The target is Drosophila melanogaster gonadal protein gdl: MADIPATSEGSANTSEAVVEYQQPTPEFLQRKIYFLVDQLRTYHSELPENLQTRISYDLLTELANCVLNDGIFVIVKALMELQHETERHLIKIRMQAENEYEIEVAEWRSKIKDPEELRHILGLMKIKHTKKLHESDTKIIEILDQKVNDQQSTLQKAGVPGFYVTENPKEIKIQMFLLDFILRLSRLKYEPGK

The starting binder is an antibody Fv: VH: EVQLVESGGGLVQPGGSLRLSCAASGFSLSSGYYWSWIRQAPGKGLEWLARIDWDDDKYYSTSLKSRLTISRDNSKNTLYLQLNSLRAEDTAVYYCARGLRYFDWLLKYYFDYWGQGTLVTVSS VL: DIQLTQSPSSLSASVGDRVTITCRASQSVSSSYLAWYQQKPGKAPKLLIYDASNRATGIPSRFSGSGSGTDFTLTISSLQPEDFATYYCQQYSSWPLTFGQGTKVEIK

This is the structural model for those sequences.
Amino acid sequence: MADIPATSEGSANTSEAVVEYQQPTPEFLQRKIYFLVDQLRTYHSELPENLQTRISYDLLTELANCVLNDGIFVIVKALMELQHETERHLIKIRMQAENEYEIEVAEWRSKIKDPEELRHILGLMKIKHTKKLHESDTKIIEILDQKVNDQQSTLQKAGVPGFYVTENPKEIKIQMFLLDFILRLSRLKYEPGK
Amino acid sequence: EVQLVESGGGLVQPGGSLRLSCAASGFSLSSGYYWSWIRQAPGKGLEWLARIDWDDDKYYSTSLKSRLTISRDNSKNTLYLQLNSLRAEDTAVYYCARGLRYFDWLLKYYFDYWGQGTLVTVSS
Amino acid sequence: DIQLTQSPSSLSASVGDRVTITCRASQSVSSSYLAWYQQKPGKAPKLLIYDASNRATGIPSRFSGSGSGTDFTLTISSLQPEDFATYYCQQYSSWPLTFGQGTKVEIK
Repeated sequence: MADIPATSEGSANTSEAVVEYQQPTPEFLQRKIYFLVDQLRTYHSELPENLQTRISYDLLTELANCVLNDGIFVIVKALMELQHETERHLIKIRMQAENEYEIEVAEWRSKIKDPEELRHILGLMKIKHTKKLHESDTKIIEILDQKVNDQQSTLQKAGVPGFYVTENPKEIKIQMFLLDFILRLSRLKYEPGK
Repeated sequence: EVQLVESGGGLVQPGGSLRLSCAASGFSLSSGYYWSWIRQAPGKGLEWLARIDWDDDKYYSTSLKSRLTISRDNSKNTLYLQLNSLRAEDTAVYYCARGLRYFDWLLKYYFDYWGQGTLVTVSS
Repeated sequence: DIQLTQSPSSLSASVGDRVTITCRASQSVSSSYLAWYQQKPGKAPKLLIYDASNRATGIPSRFSGSGSGTDFTLTISSLQPEDFATYYCQQYSSWPLTFGQGTKVEIK
């Protein structure tokens, strides 16, 4: 804990002087680290055994130290909001394609009187629509993979332990759980003296 | 059409085995999804059975672990569940379900898309 | 394993009523990792709510979720005829994944 601000004695005696809280003391930060490590151990214990062995205790400690930096939670929350907005947009595009297909079906039903001809046309439309959705889903995955790459780079540059650019699915999975742990920590209210 | 279709159900004797399939059509399932099997006994609630992730890691219900095997064949876009040593209490509708990893990057294991189910009846 | 218990097991209500369903966990569901599903007879379940309070895409605003720790609630603010169904909660904070036993909502 290298960056303890200069509010020395008021800060050094913060255990009894919570009425006018100043800069964090080394004692406050040490208690906060213990609290964060305890939370991370709980999250870790909730994982299946094969994942528990892939996320080391040392890494959990490094994460706890990392998130004492106020900026890390801001960065992670911003990345997640951008991710969620991107996902919502992509889902709307998929839903719009389904709606357009339904509209086209209705138009053909109104135009074609012969049931056999209608069935043939709708069959061809279904094949075309299925192919279009497959192409759309492929593009969605590519967009999301680029987002994952950008997030990895951002978190790596911010110094978050366990993050680096990789396309390995097993490594990405570990990073996803680490990110989940950080987000769960970001939702906690740490109140000293509780 | 984008669909999950379960098959392989039917009448089975106690002590027997069966293999359920879940075929996806209309989209590629290679690296973007995780899949589960979930069952529902007649008139009862939902019970999670097994999950396979996009990296091929597999997870099983504790009580059923010794009797279940989940697998997939990416070339056929098909998920499988092998259930052995069948008992009367295994009578249920078996669903496959999935989540896309791009729904909430964090892999929170809720299921946003379900098949229609296949009935397995175990009776003598 | 986290056991989820829903209350009530069934209820009847009129169109327009406010309906509340609870889900109680046998131990804390960390970070409110709890989902709600709707299942109509003969149909597969459909996701309504994730992370205790977030509506899934396309879900009407009359559905809302709340709660934390061990106690969670699904609320339908103005019941509609199409809301006749069985509702399930599911936790995903702790291994293994588990579901509640369900709550059947019947419309008078």

H: and L: mark the binder's heavy and light chains, each numbered sequentially, and target residues have no prefix. All structures and binding outcomes here are computed, not measured.

The site is mostly helical. At the start, CDR-H3 lies against a largely hydrophobic surface including M80, V148, M176 and L179. Three CDR-H2 aspartates gather around K173, and CDR-L3 touches P48.

## Round 1: H:103 and H:108

H:F103->K and H:K108->E, both in CDR-H3, are predicted to hurt binding. H:F103 originally rests on I91, while H:K108 has no stable partner. Losing that hydrophobic contact may matter, but the variant's placement is too uncertain to tell. The starting design remains the incumbent.

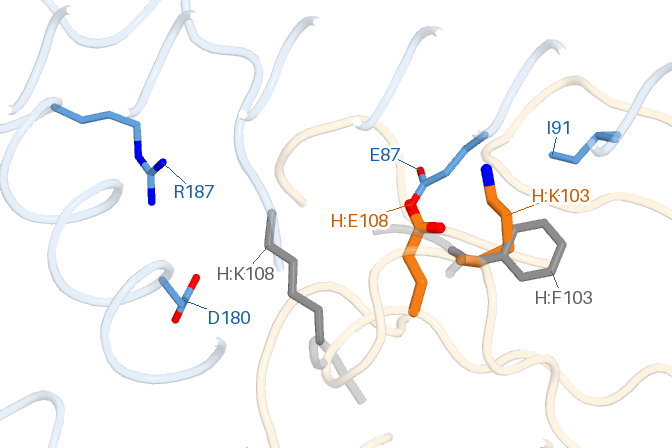
H:F103->K and H:K108->E with E87, I91, D180 and R187, showing old side chains in gray, new ones in orange and target residues in blue. Each close-up shows one of several predicted models, with close polar atoms joined by dashes; a bond that most other predictions lack is treated as absent in the text.

## Round 2: H:100

For H:L100->T in CDR-H3, predicted binding shows no real change. Neither side chain holds on to the target, which may explain the tolerance, although the binder shifts and picks up contacts elsewhere. The swap is not kept.

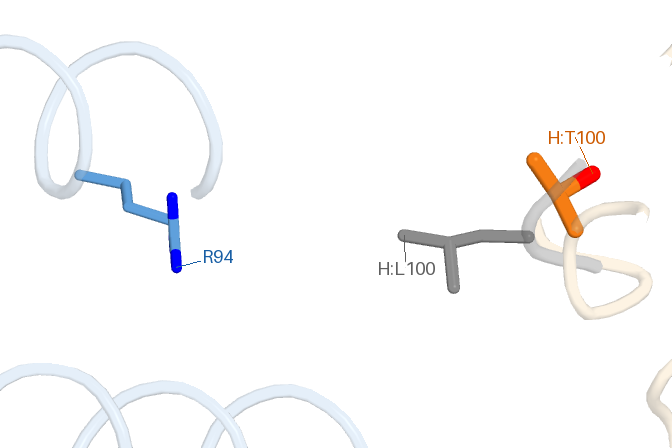
H:L100->T, shown with R94.

## Round 3: H:106 and H:107

With H:L106->G and H:L107->Y in CDR-H3, the binder is expected to bind far better. The leucines touch M80 and M176 respectively. In the shifted pose, H:G106 makes a backbone-to-backbone hydrogen bond with M176, while H:Y107 lies against L47, P48 and F177 and bonds to the E46 backbone. Glycine may let the loop approach closely while tyrosine extends its reach, but their contributions cannot be separated. Both carry forward.

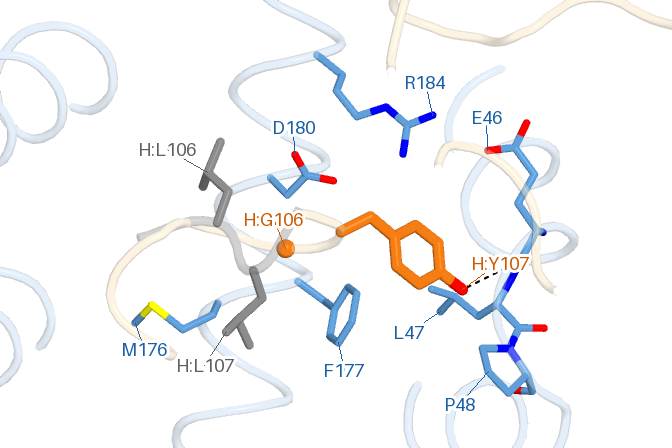
H:L106->G and H:L107->Y with E46, P48, M176 and F177, the old binder overlaid on the new pose.

## Round 4: H:103 and H:104

The takeaway for H:F103->W with H:D104->F is that modelled binding deteriorates. Tryptophan keeps phenylalanine's contacts with Q83 and V148, adding L144 and D145. H:F104 replaces an acid uncomfortably near E87 with a ring touching V148, Q151, Q152, M176 and L179. These apparently favorable contacts do not explain the loss. The incumbent stays.

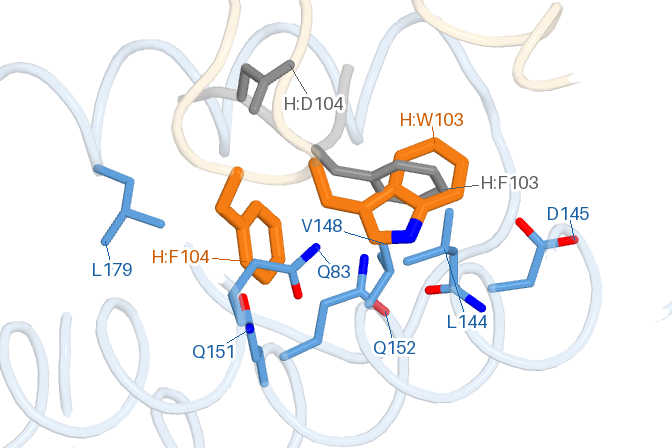
H:F103->W and H:D104->F with Q83, L144, V148, Q151 and L179.

## Round 5: L:95

L:W95->H in CDR-L3 seems to hurt predicted binding and is dropped. Both rings touch P48, but the backbone hydrogen bond to E46 disappears. The binder also shifts, losing CDR-H2 packing against P169, I172 and K173. The larger ring may help hold the Fv's orientation.

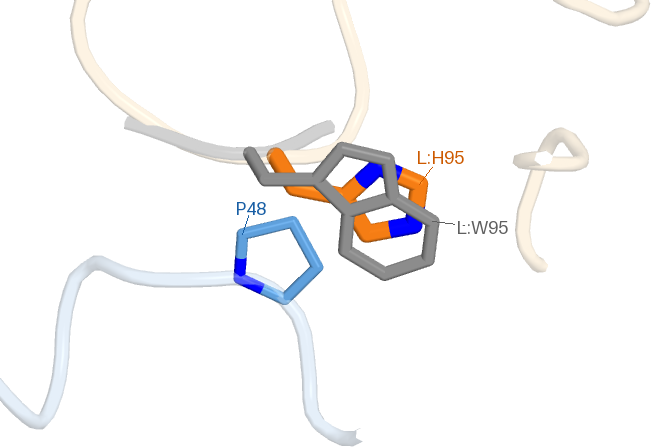
L:W95->H beside P48, with the old binder superimposed on the new pose.

## Round 6: H:105 and H:107

For H:W105->E with H:Y107->S in CDR-H3, computed binding increases, and this becomes the incumbent. Tryptophan's broad contacts, including V76, M80, L179 and L183, give way to glutamate grazing H84. Serine loses tyrosine's reach to E46, L47 and P48, but keeps F177 and hydrogen-bonds to D180. Meanwhile H:F103 gains F163, I172 and Q175, so better seating of that ring may outweigh the lost packing.

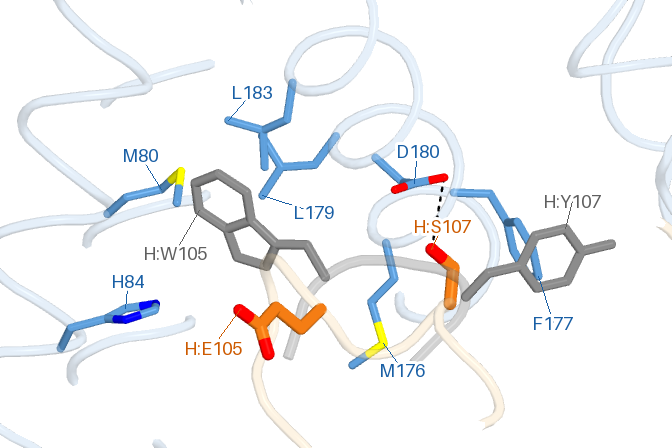
H:W105->E and H:Y107->S with M80, H84, F177 and D180.

## Round 7: H:103

With H:F103->W alone, the design is expected to bind about equally well. Both rings occupy a pocket formed by V148, Q151, Q152, F163, I172, Q175, M176 and L179. Tryptophan adds a hydrogen bond to Q151, while contacts elsewhere come and go. Either ring appears to fill the space adequately, and the incumbent stands.

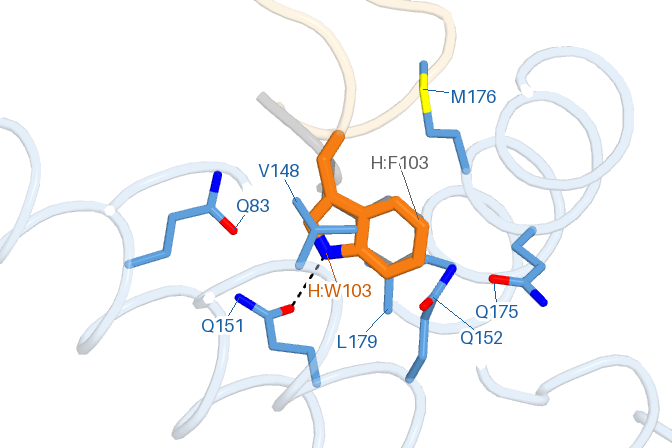
H:F103->W among V148, Q151, Q175, M176 and L179.

## Round 8: H:31

After H:S31->Y in CDR-H1, predicted binding holds steady. Serine has no lasting contact, whereas tyrosine hydrogen-bonds to Q83 and E87 and touches V148. However, H:F103 loses F163 and H:S107 loses F177, possibly cancelling the gain. The swap is set aside.

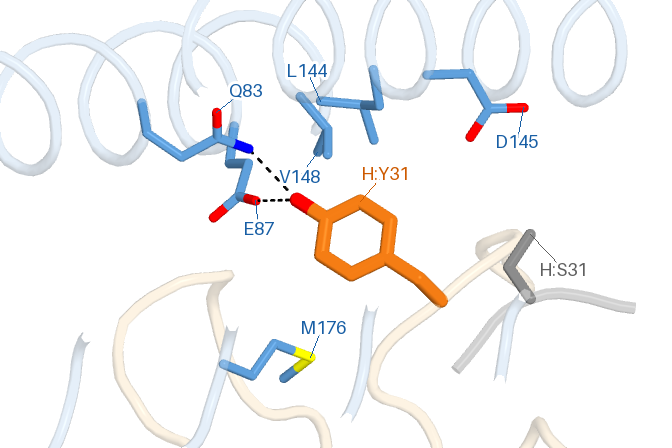
H:S31->Y with Q83, E87 and V148.

## Round 9: H:29, H:107 and H:113

Together, H:L29->F in CDR-H1 and H:S107->Y and H:Y113->S in CDR-H3 seem not to matter for modelled binding. H:29 and H:113 make no steady contact before or after. H:Y107 keeps F177 and exchanges serine's D180 hydrogen bond for packing against K173 and M176, plausibly an even trade. None is kept.

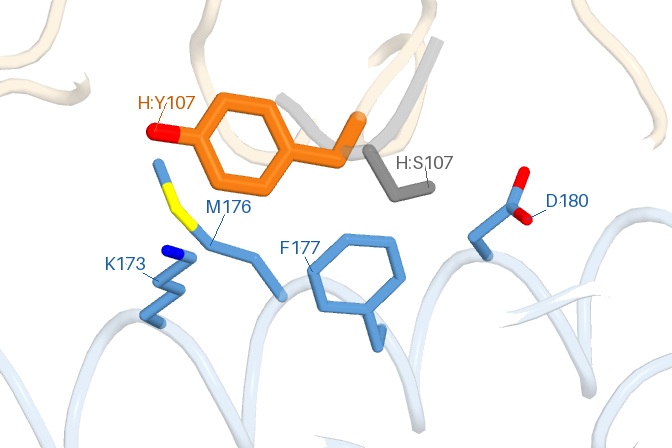
H:S107->Y with K173, M176, F177 and D180.

## Round 10: H:28 and H:55

H:S28->W in CDR-H1 with H:D55->E in CDR-H2 gives a large decrease in predicted binding. H:28 goes from brushing I141 to resting on H134. H:E55 keeps the K173 salt bridge and adds one to R54, but loses P169 and the backbone hydrogen bond to K170. H:D57 also loses its K170 salt bridge. The longer acid may fit this cluster poorly, though tryptophan could share the blame. Both are dropped.

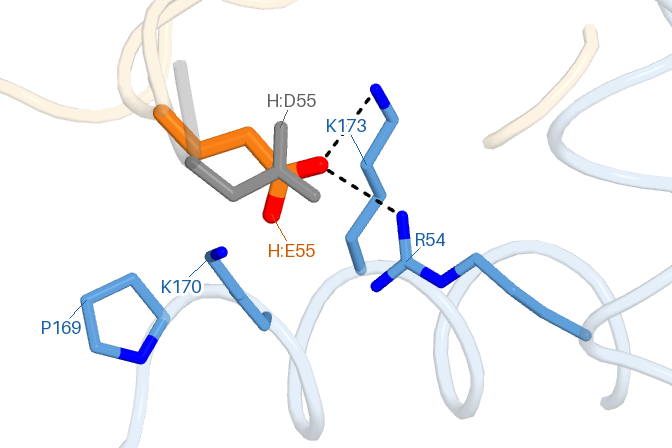
H:D55->E with R54, P169, K170 and K173.

## Round 11: H:31, H:103 and H:104

With H:S31->Y, H:F103->W and H:D104->M, the binder is expected to bind slightly better, and all three carry forward. H:Y31 only grazes D145, while H:W103 keeps the pocket, adding Q83 and a Q151 hydrogen bond. Methionine gives up aspartate's bond to H84, retains M80 and L179, and adds L79 and Q83, mostly nonpolar company that should suit it. The first two swaps are neutral singly, so the gain may reflect methionine or the combination.

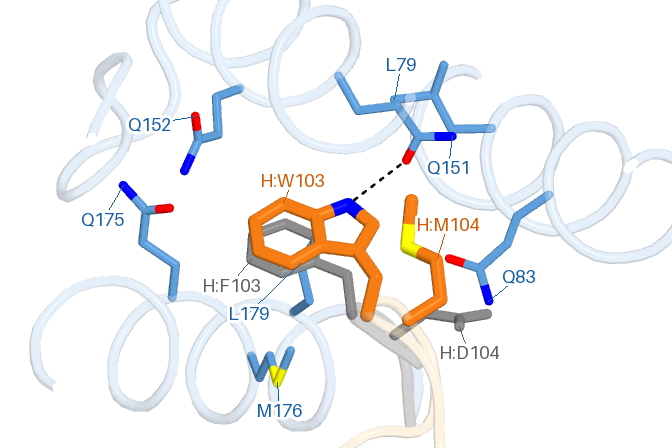
H:F103->W and H:D104->M with L79, Q83, Q151 and L179.

## Round 12: H:27 and H:57

The takeaway for H:F27->Q in CDR-H1 with H:D57->L in CDR-H2 is that computed binding holds steady. Phenylalanine's packing against R94, D137 and I140 dwindles to a brush with R94. Leucine forfeits aspartate's N50 hydrogen bond and its salt bridges to K170 and K173. New CDR-H1 contacts with D137 and I141 may compensate, but hardly explain so much tolerance. The incumbent stays.

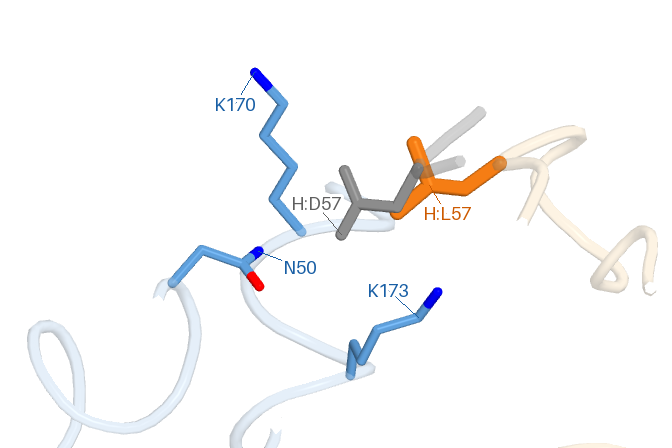
H:D57->L with N50, K170 and K173.

## Round 13: H:31, H:100 and H:101

H:Y31->S, H:L100->I and H:R101->T appear to make little difference to predicted binding. H:31 loses a marginal touch on D145, H:100 remains unengaged, and H:T101 in CDR-H3 meets M176 where arginine has no stable partner. These positions look peripheral, and the swaps are not kept.

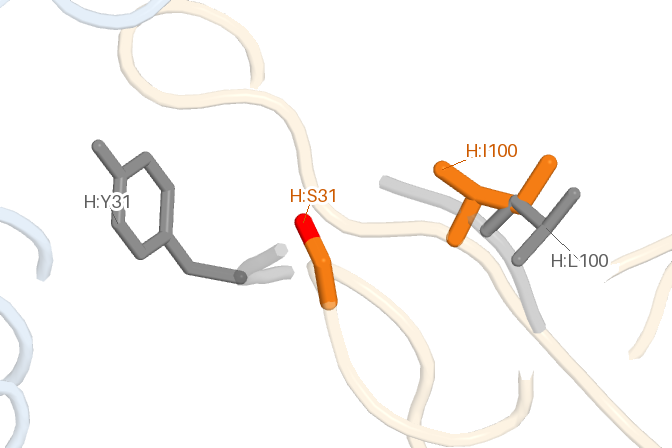
H:Y31->S and H:L100->I, with the old binder overlaid on the new pose and no target residue near enough to draw.

## Round 14: H:103 and L:31

For H:W103->H with L:S31->Q in CDR-L1, modelled binding decreases sharply. Histidine leaves the pocket for E87 and L144, the pose shifts, and H:M104 loses L79 and M80. L:Q31 still touches R184 but hydrogen-bonds to R187 instead. A smaller, more polar ring plausibly fails to anchor the loop, although neither swap is tested alone. Both are dropped.

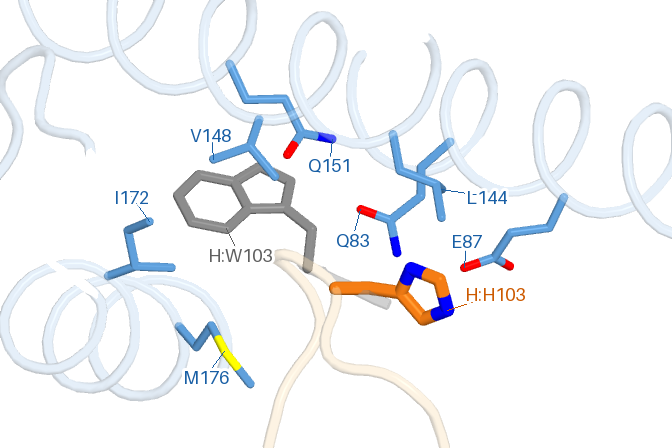
H:W103->H with E87, L144, V148, Q151 and M176.

## The resulting design

The best design comes from round 11 and is predicted to bind far better than the start: VH: EVQLVESGGGLVQPGGSLRLSCAASGFSLSYGYYWSWIRQAPGKGLEWLARIDWDDDKYYSTSLKSRLTISRDNSKNTLYLQLNSLRAEDTAVYYCARGLRYWMEGSKYYFDYWGQGTLVTVSS VL: DIQLTQSPSSLSASVGDRVTITCRASQSVSSSYLAWYQQKPGKAPKLLIYDASNRATGIPSRFSGSGSGTDFTLTISSLQPEDFATYYCQQYSSWPLTFGQGTKVEIK

It carries H:S31->Y, H:F103->W, H:D104->M, H:W105->E, H:L106->G and H:L107->S, and its interface is modelled with confidence.

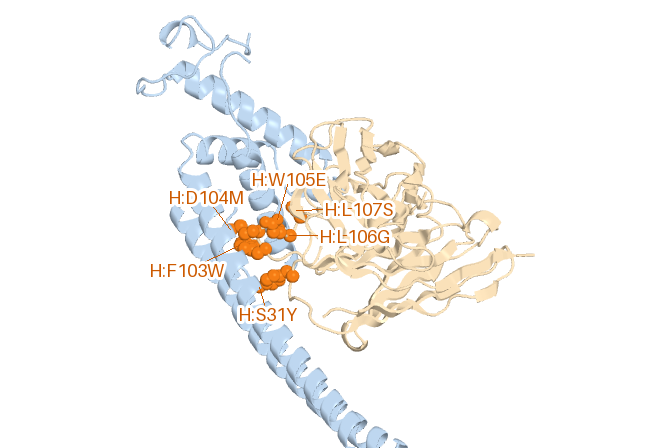
The final complex, with the target pale blue, the binder pale orange and side chains that differ from the start as orange spheres.

The predictions favor an interface centered on CDR-H3, with phenylalanine or tryptophan at H:103 filling the pocket around V148, Q151 and M176. Methionine at H:104 suits L79 and M80. Glycine at H:106 and glutamate at H:105 each belong to a successful pair, and H:107 appears to accept serine or tyrosine beside F177.

On the flanks, they favor keeping aspartate at H:55 against K170 and K173, and tryptophan at L:95 against P48. The hydroxyl-bearing L:S30, L:S31 and L:Y33 supply hydrogen bonds around E46, D180 and R184. H:31 and H:100 are permissive, as H:27 and H:57 appear to be.

The predictions argue against histidine at L:95 and, on evidence from paired swaps only, against lysine or histidine at H:103, tryptophan there alongside phenylalanine at H:104, and glutamate at H:55 with tryptophan at H:28. Extra contacts alone do not reliably improve predicted binding.